Designing a helical minibinder for a Paraglomus protein

The binder covers a surface made mostly of loops, with contributions from helices and strands, where exposed tryptophans and other nonpolar side chains lie among charged ones. This surface belongs to the target, 5747_t:CDS:1 from Paraglomus, whose sequence here may be one domain of the protein.

Target sequence: MYSTVEHVRFLSTAYTSKAYLTASAENNIIVTSSPPRQHPHDHPEVWILKPILFPIAWVGSYRIFNMSHPQHAIKASDCSRMGINITLAPYNEETDSRNPEFVWKLQTIADSRMLVRPIVAWNLNWSVPGNGKYPDPARVILWEHLGGFGNETWVIEHTTPKVICS

Starting binder sequence: SSEDEAKDALVEAIEIVGALSEAIDELRERRRRRGSGGSSEEEEALLAALEREFRARQRRLQRALRRWKRAQQ

Here is the predicted structure of the unmutated complex.
């Protein structure tokens, strides 16, 4: 039974430096080693994993919200086409709780690395596009799973959200 | 209701695609464990057939998703 919300960073294995999945705006997602911060408590690289509890057929999957944009979740819009950017979209529980485009499977592979796959298109996963070199910042797309290369795999780093101390 | 029927069809389509993906992943892992020790024509043929079925079912899933979205009006 999955009932615990988790706060995480997604470390891309495409880079030798630490580069994280980051909300660059309320509607845009990048990978960068320098997450932008307008305020000291901005955590655009911290994500909130909310496990699916219903329908039972989707249990084991997650909705993924952003710490700096908590009303927005990662969406696999138009996932029938490779090369589409993953996006951060407004999430309304009443209308979107039944929309599977917001639902992601985290699949562990060797060395604690993970693939992140949309349940509406399991042949695809999050990928950093590039020809052997990856820019910083980089966009993140849905692309056909290629066997666990570094540009398609992620390491989950669990974190506790910082609280303003008195 | 028509919305409930569309939702049930979508949930089923996702389950079928997921099951095919898991079967494909298992066969690919078995092939990896075999490495240079040998090949299995039967398993390669099965893998190819499952990959074809997966693509067909993925297309059907996309149609079911569009149907469900239209029923939400």
């Amino acid at each position: 039974m999955y009932s615990t919300v988790e706060h995480v960073r997604f470390l891309s294995t495409a880079y030798t430096s630490k580069a994280y999945l980051t909300a660059s705006a309320e509607n845009n997602i990048i990978v960068t080693s320098s997450p932008p911060r307008q305020h000291p408590h901005d955590h655009p690289e911290v994500w909130i994993l909310k496990p699916i509890l219903f329908p039972i057929a989707w249990v084991g999957s997650y909705r993924i919200f952003n710490m700096s944009h908590p009303q927005h979740a990662i969406k696999a819009s138009d996932c029938s086409r490779m090369g589409i950017n993953i996006t951060l979209a407004p999430y309304n529980e009443e209308t979107d709780s039944r929309n599977p485009e917001f639902v992601w499977k985290l699949q562990t592979i060797a060395d604690s690395r993970m693939l992140v796959r949309p349940i509406v298109a399991w042949n695809l996963n999050w990928s950093v596009p590039g020809n052997g070199k990856y820019p910083d910042p980089a966009r993140v797309i849905l692309w056909e799973h290629l066997g666990g290369f570094g540009n398609e795999t992620w390491v989950i780093e669990h974190t506790t959200p910082k609280v303003i101390c008195s | 209701s028509s919305e409930d029927e569309a939702k049930d069809a979508l949930v089923e389509a996702i389950e079928i695609v997921g099951a095919l993906s898991e079967a494909i992943d298992e066969l690919r892992e078995r092939r990896r464990r075999r490495g240079s020790g040998g090949s299995s024509e039967e398993e390669e043929a099965l893998l190819a057939a499952l990959e074809r079925e997966f693509r067909a079912r993925q297309r059907r899933l996309q149609r079911a998703l569009r149907r469900w979205k239209r029923a939400q009006q």

The binder has 73 residues and two helices. Each mutant is made from the running best, initially the starting design, and compared with it. All structures and binding outcomes are predictions, with no laboratory measurements behind them.

1. Problem: What does E22D, in the binder's first helix, do to predicted binding?

Solution: Predicted binding is essentially unchanged. Binder E22 has no lasting contact with the target, whereas the shorter aspartate forms a salt bridge with target K105. An exposed ion pair often gains little over contact with water, which may be why it adds nothing clear. The mutation is not kept.

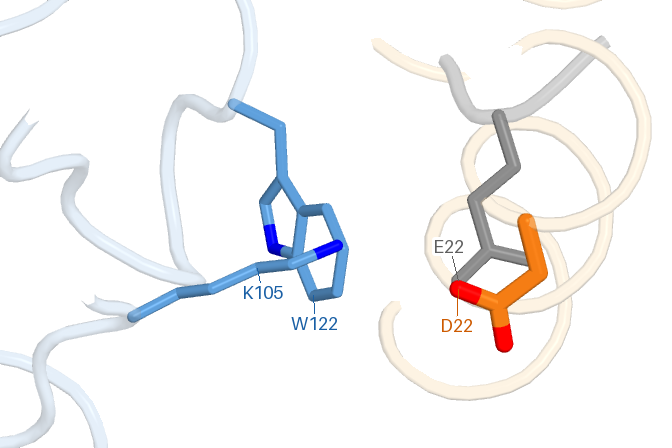
Binder mutation E22D near target K105 and W122, with the old side chain gray, the new one orange and target residues blue. In every panel, a dashed line is a polar contact in that particular model; a bond that most other predictions lack is treated as absent in the text.

2. Problem: How does the binder fare with D25S in the first helix and L65E in the second?

Solution: The predicted effect is negative, and the mutant cannot be placed reliably on the target. In the running best, D25 hydrogen-bonds to target Q107, and L65 rests against target E101 and V120. Glutamate at 65 would replace nonpolar packing with a negative charge beside another, a plausible cause, although D25S may contribute. Both are discarded.

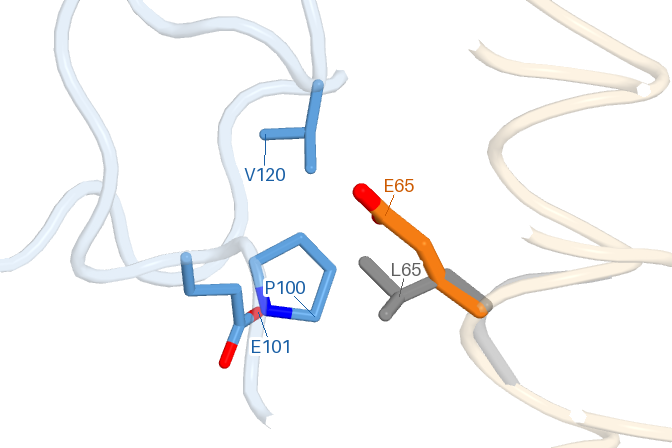
L65E near target P100, E101 and V120, with the mutant laid onto the earlier design's pose.

3. Problem: What follows from E22I in the first helix together with Q62M in the second?

Solution: Predicted binding stays about level. I22 gains contact with target W122, while binder F54 loses it. Binder Q62 lies against target S80 and hydrogen-bonds to the backbone of target V120, but methionine only grazes them. Gains and losses may cancel, or all may be minor. Neither mutation is kept.

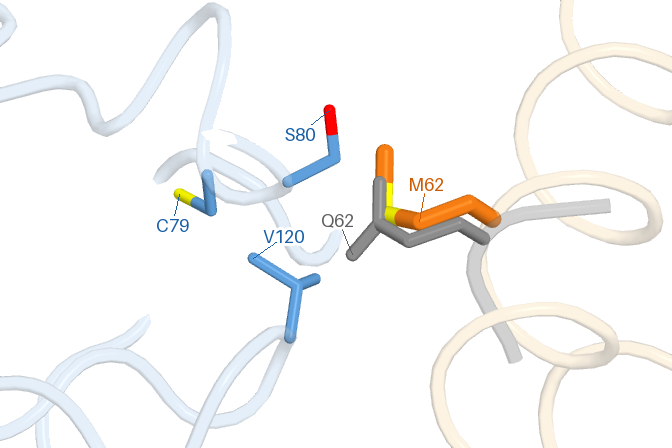
Q62M beside target C79, S80 and V120.

4. Problem: What is the effect of G18W, midway along the first helix?

Solution: It is predicted to impair binding, and no dependable bound arrangement emerges. Binder G18 makes no steady contact, but that need not mean there is room for the largest side chain. Tryptophan probably crowds the target here, so glycine stays.

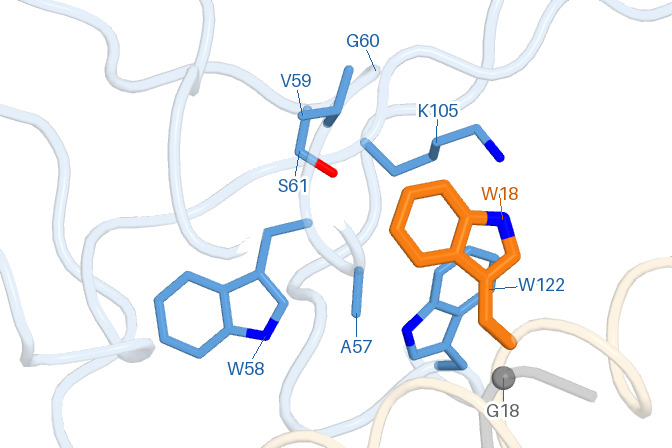
G18W with target residues including A57, W58, K105 and W122.

5. Problem: How do Q58W and L61W, a turn apart on the second helix, affect the design?

Solution: Predicted binding is reduced, and the binder's position becomes uncertain. In the running best, Q58 hydrogen-bonds to the backbone of target V120 and touches target A121, while L61 lies against target V120. The bulky rings may not fit against this loop, though neither can be blamed individually. Both are dropped.

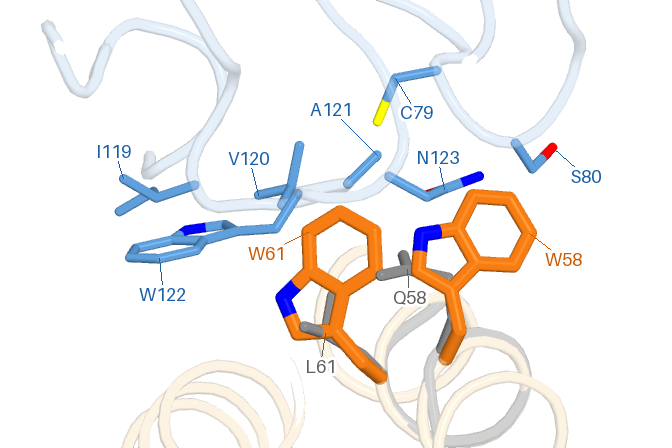
Q58W and L61W along target I119 to N123, with the mutant laid onto the earlier design's pose.

6. Problem: What happens when the first helix carries I14N and E22Q?

Solution: The pair is predicted to impair binding, leaving no trustworthy model of the complex. Binder I14 nestles among target W58, P100 and I119, whereas E22 has no stable partner. Putting polar asparagine into that hydrophobic cluster is the likelier cause, though it is not tested alone. The running best stands.

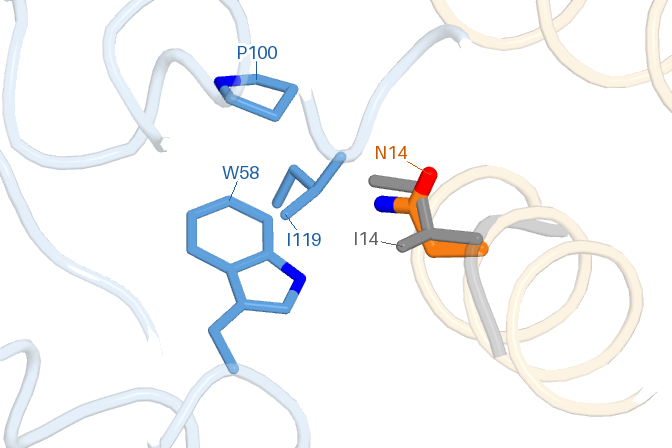
I14N among target W58, P100 and I119, with the mutant laid onto the earlier design's pose.

7. Problem: What does S21M, in the first helix, do?

Solution: It is predicted to improve binding. Serine touches only target W122, while methionine reaches target N123 as well. Binder V11 now meets target W58, and binder E22 meets target W122 as binder F54 leaves it. A longer, flexible, nonpolar side chain probably covers the tryptophan better. This mutant becomes the running best.

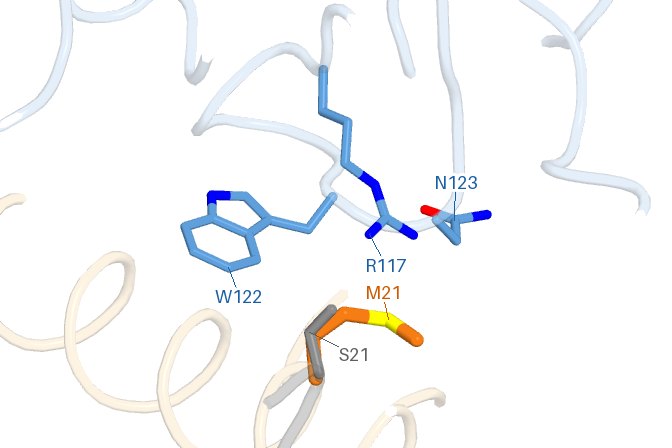
S21M beside target R117, W122 and N123.

8. Problem: What comes of E15D in the first helix with L61A in the second?

Solution: The predicted effect is negative. D15 sits against target A57, which E15 only brushes in this comparison, but A61 loses the leucine's contact with target V120. Binder Q58 shifts its backbone hydrogen bond from target V120 to W122. Binder D25 gains a hydrogen bond to target Q107, and binder F54 regains target W122. The looser hold on V120 plausibly outweighs these gains. Neither mutation is kept.

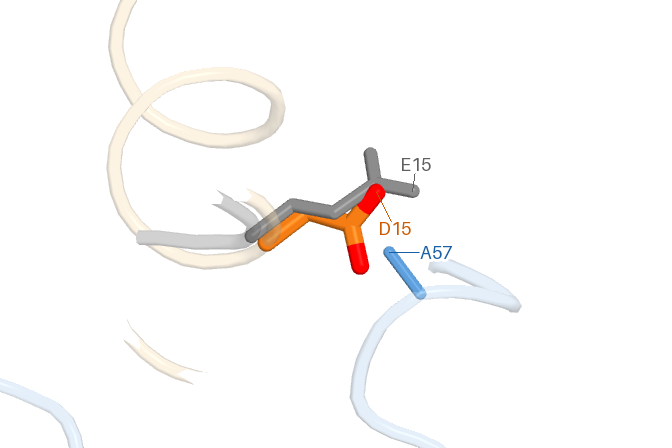
E15D beside target A57.

9. Problem: How does Q58F alone, in the second helix, compare?

Solution: Predicted binding is reduced. Phenylalanine still touches target A121 but cannot make the glutamine's hydrogen bond to the backbone of target V120. This suggests that the bond matters, although the ring's bulk may also count. Binder Q58 is retained.

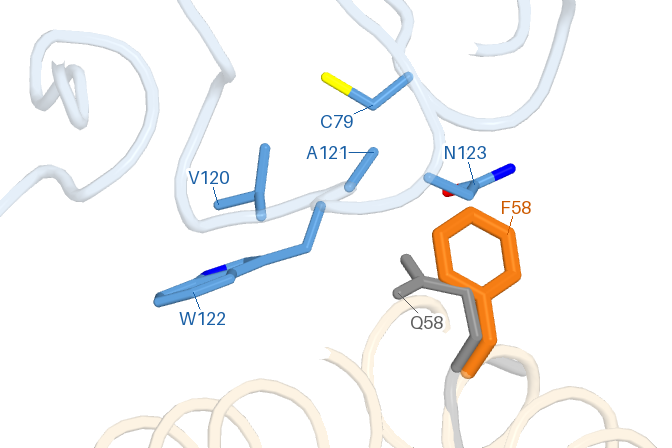
Q58F near target C79 and the V120 to N123 stretch.

10. Problem: What is the effect of Q72R, near the end of the second helix?

Solution: There is little change in predicted binding. Glutamine scarcely reaches target T95, whereas arginine lies against it and hydrogen-bonds to its backbone. Contacts at a mobile helix end may be worth little. The mutation is set aside.

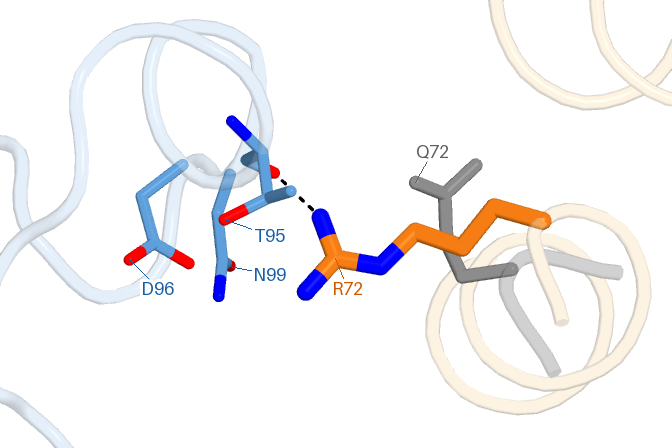
Q72R near target T95, D96 and N99.

11. Problem: What does K7Q, early in the first helix, do?

Solution: The predicted effect is strongly positive. Binder K7 presses against target R98, bringing positive charges together. Neutral glutamine keeps the contact and adds a hydrogen bond to that arginine's backbone. Relief of repulsion and the new bond probably both help, and the gain comes despite binder E22 losing touch with target W122. This mutant is the new running best.

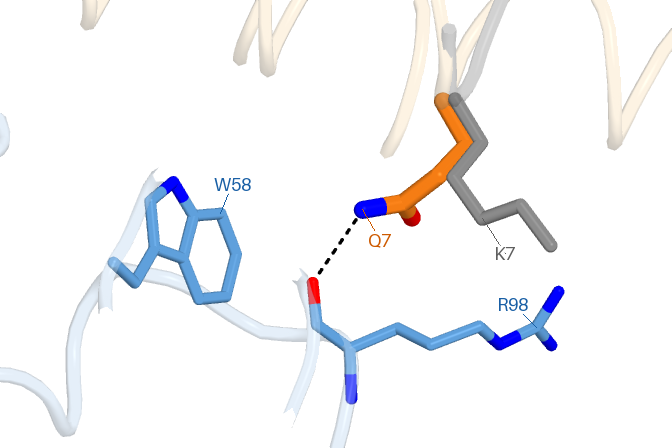
K7Q beside target W58 and R98.

12. Problem: How does the design respond to Q7H in the first helix and Q62R in the second?

Solution: Predicted binding is improved. H7 preserves both the packing and the backbone hydrogen bond with target R98. R62 stays against target S80 but gives up the glutamine's bond to target V120. Elsewhere, binder E22 returns to target W122, and binder Q72 hydrogen-bonds to the backbone of target T95. These contacts do not reveal which mutation helps. Both are carried forward in the running best.

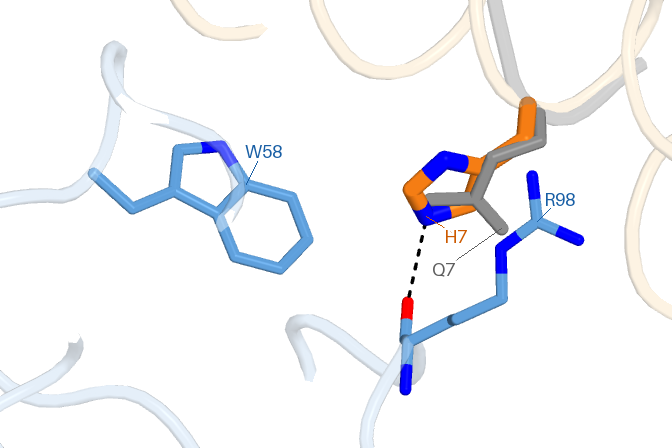
Q7H beside target W58 and R98.

13. Problem: What follows from H7W in the first helix?

Solution: It is predicted to impair binding. Tryptophan spreads over target P55, W58 and R98 but loses the backbone hydrogen bond to R98, which binder W68 now makes. Binder D4 loses its salt bridge with target R98, binder V11 leaves target W58, and binder R62 leaves target S80. The large ring seems to gain contacts at its neighbours' expense. Histidine stays.

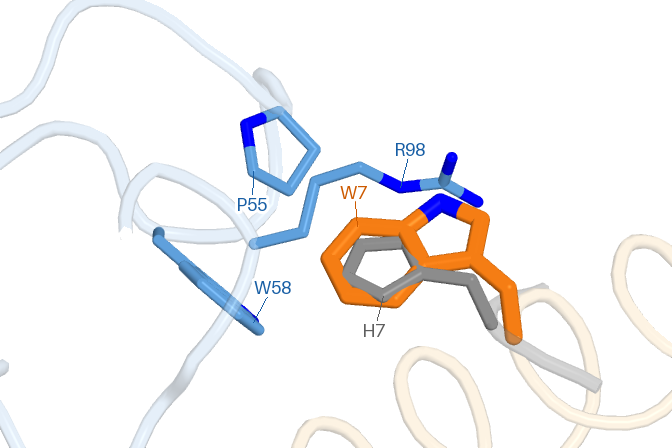
H7W among target P55, W58 and R98.

14. Problem: What is the result of H7N with E22P, both in the first helix?

Solution: The predicted effect is negative. N7 touches target R98 without the backbone hydrogen bond, and P22 loses contact with target W122. Binder E3 and D4 lose their salt bridges to target R98, binder V11 leaves target W58, and binder R28 approaches the similarly charged target R117. Proline may distort the helix, but its share cannot be separated from asparagine's. Both are discarded.

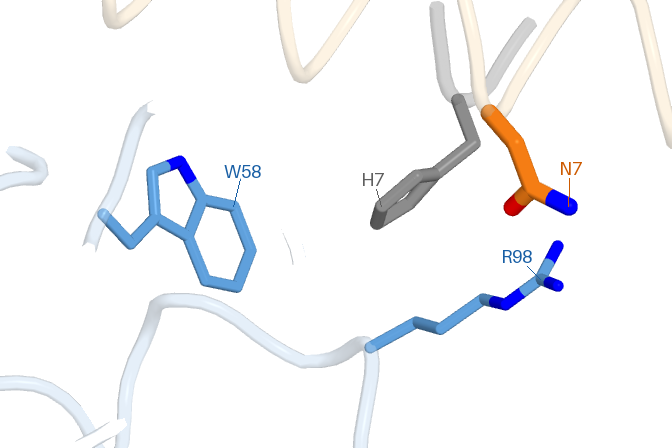
H7N beside target W58 and R98.

15. Problem: How do G18I and M21V, on adjacent turns of the first helix, fare?

Solution: Predicted binding is about the same. I18 packs against target W122, which glycine hardly reaches, and V21 retains target W122 and N123. Binder H7 gains target P55 and W58, binder E22 trades packing for a hydrogen bond with target W122, and binder Q58 loses target A121. The larger residue at 18 may compensate for the smaller one at 21. The running best stands.

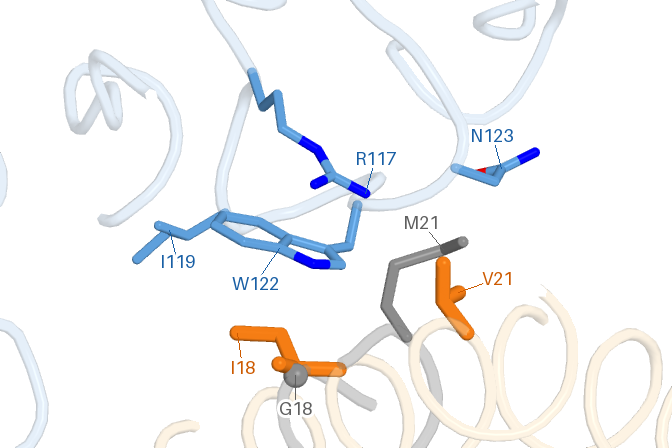
M21V and G18I near target R117, I119, W122 and N123.

16. Problem: What happens with M21L in the first helix and Q72E in the second?

Solution: Predicted binding is reduced. L21 keeps methionine's partners, target W122 and N123, and binder H7 gains target W58. However, E72 loses the hydrogen bond to the backbone of target T95, and binder K69 comes close to the positive target K75. Glutamate's inability to donate a hydrogen bond may matter, but leucine could also fit less well. Neither is kept.

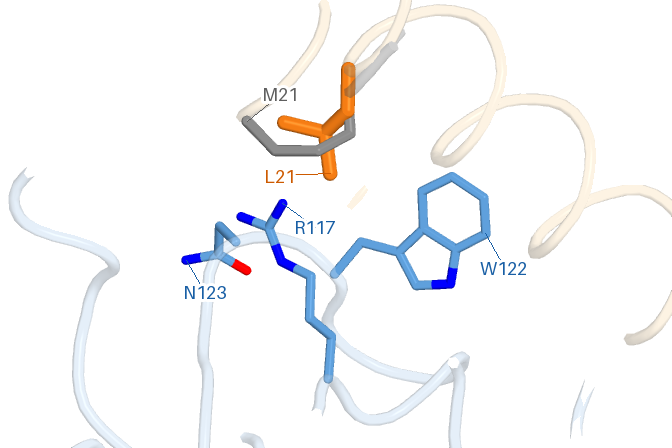
M21L beside target R117, W122 and N123.

17. Problem: What do H7F and E22F do together in the first helix?

Solution: They leave predicted binding roughly unchanged. F7 loses the backbone hydrogen bond but packs against target F54, P55, W58 and R98, while F22 loses the glutamate's contact with target W122. Binder V11 gains target P55, binder V17 gains target W122, and binder Q58 loses target A121. Broader packing may make up for the missing bond, which is apparently not indispensable. The mutations are not adopted.

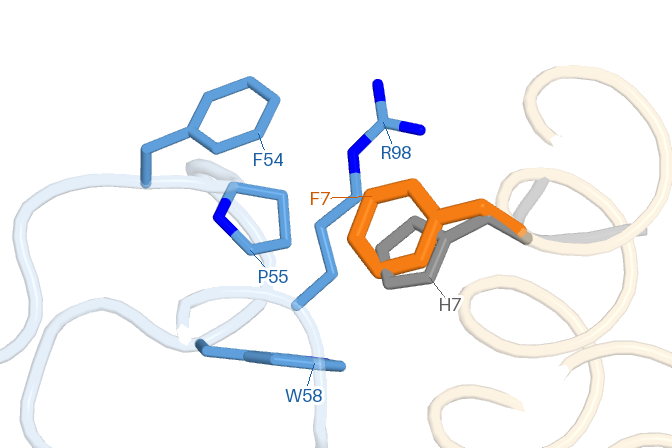
H7F among target F54, P55, W58 and R98.

18. Problem: What is the effect of M21F in the first helix with K69A in the second?

Solution: The pair is predicted to impair binding. F21 keeps target W122 and N123 and also reaches target R117, whose salt bridge with binder D25 disappears. Alanine at 69 removes the salt bridge with target E101. Either lost ion pair could explain the result, and both mutations are dropped.

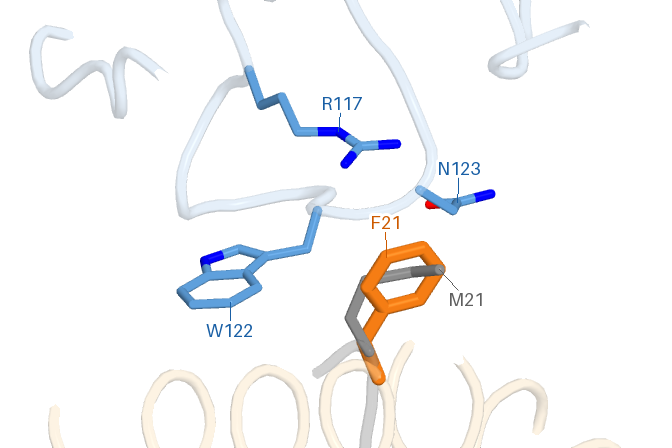
M21F beside target R117, W122 and N123.

19. Problem: What does E15Q, in the first helix, do?

Solution: The predicted effect is neutral. Both side chains rest against target A57, suggesting that the charge matters little here. The mutation is not kept.

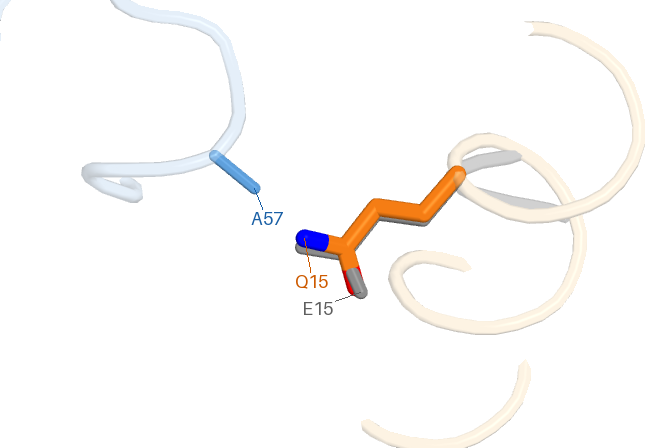
E15Q beside target A57.

The best design overall is mutant 12, which differs from the start by K7H, S21M and Q62R. Its predicted binding is greatly improved, and its interface is modelled with confidence.

Final binder sequence: SSEDEAHDALVEAIEIVGALMEAIDELRERRRRRGSGGSSEEEEALLAALEREFRARQRRLRRALRRWKRAQQ

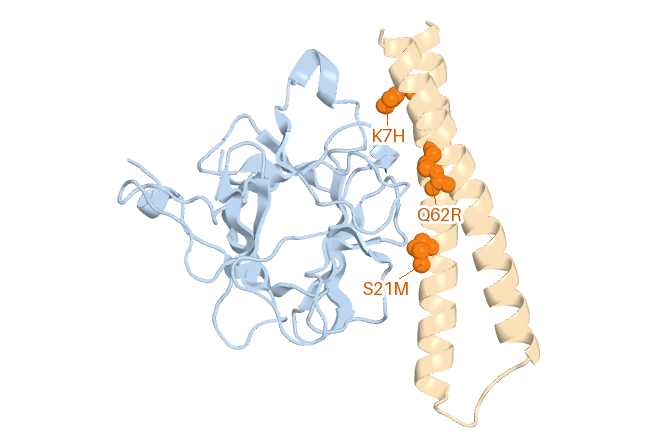
The final complex, with the target pale blue, the binder pale orange and side chains that differ from the start as orange spheres.

The predictions favor a binder with nonpolar contacts bordered by well-matched polar ones. Binder L10, V11 and I14 cover the patch formed by target W58, P100 and I119. Methionine at 21 suits target W122 and N123, and valine is tolerated there alongside I18. Leucines at 61 and 65 pack against target V120 and the P100 to E101 stretch, respectively, while Q58 supplies a hydrogen bond to the target backbone.

At binder position 7, the predictions favor glutamine or histidine, which can bond to the backbone of target R98, with acidic E3 and D4 pairing with that arginine's charge. Binder D25 and K69 likewise complement target R117 and E101, though their value is not tested separately. Positions 15 and 22 accept at least conservative changes.

The predictions weigh against lysine or tryptophan at binder position 7, tryptophan at 18 and phenylalanine at 58. With less certainty, because they appear only in paired mutations, they also disfavor asparagine at 14, proline at 22, alanine or tryptophan at 61, and glutamate at 65 or 72.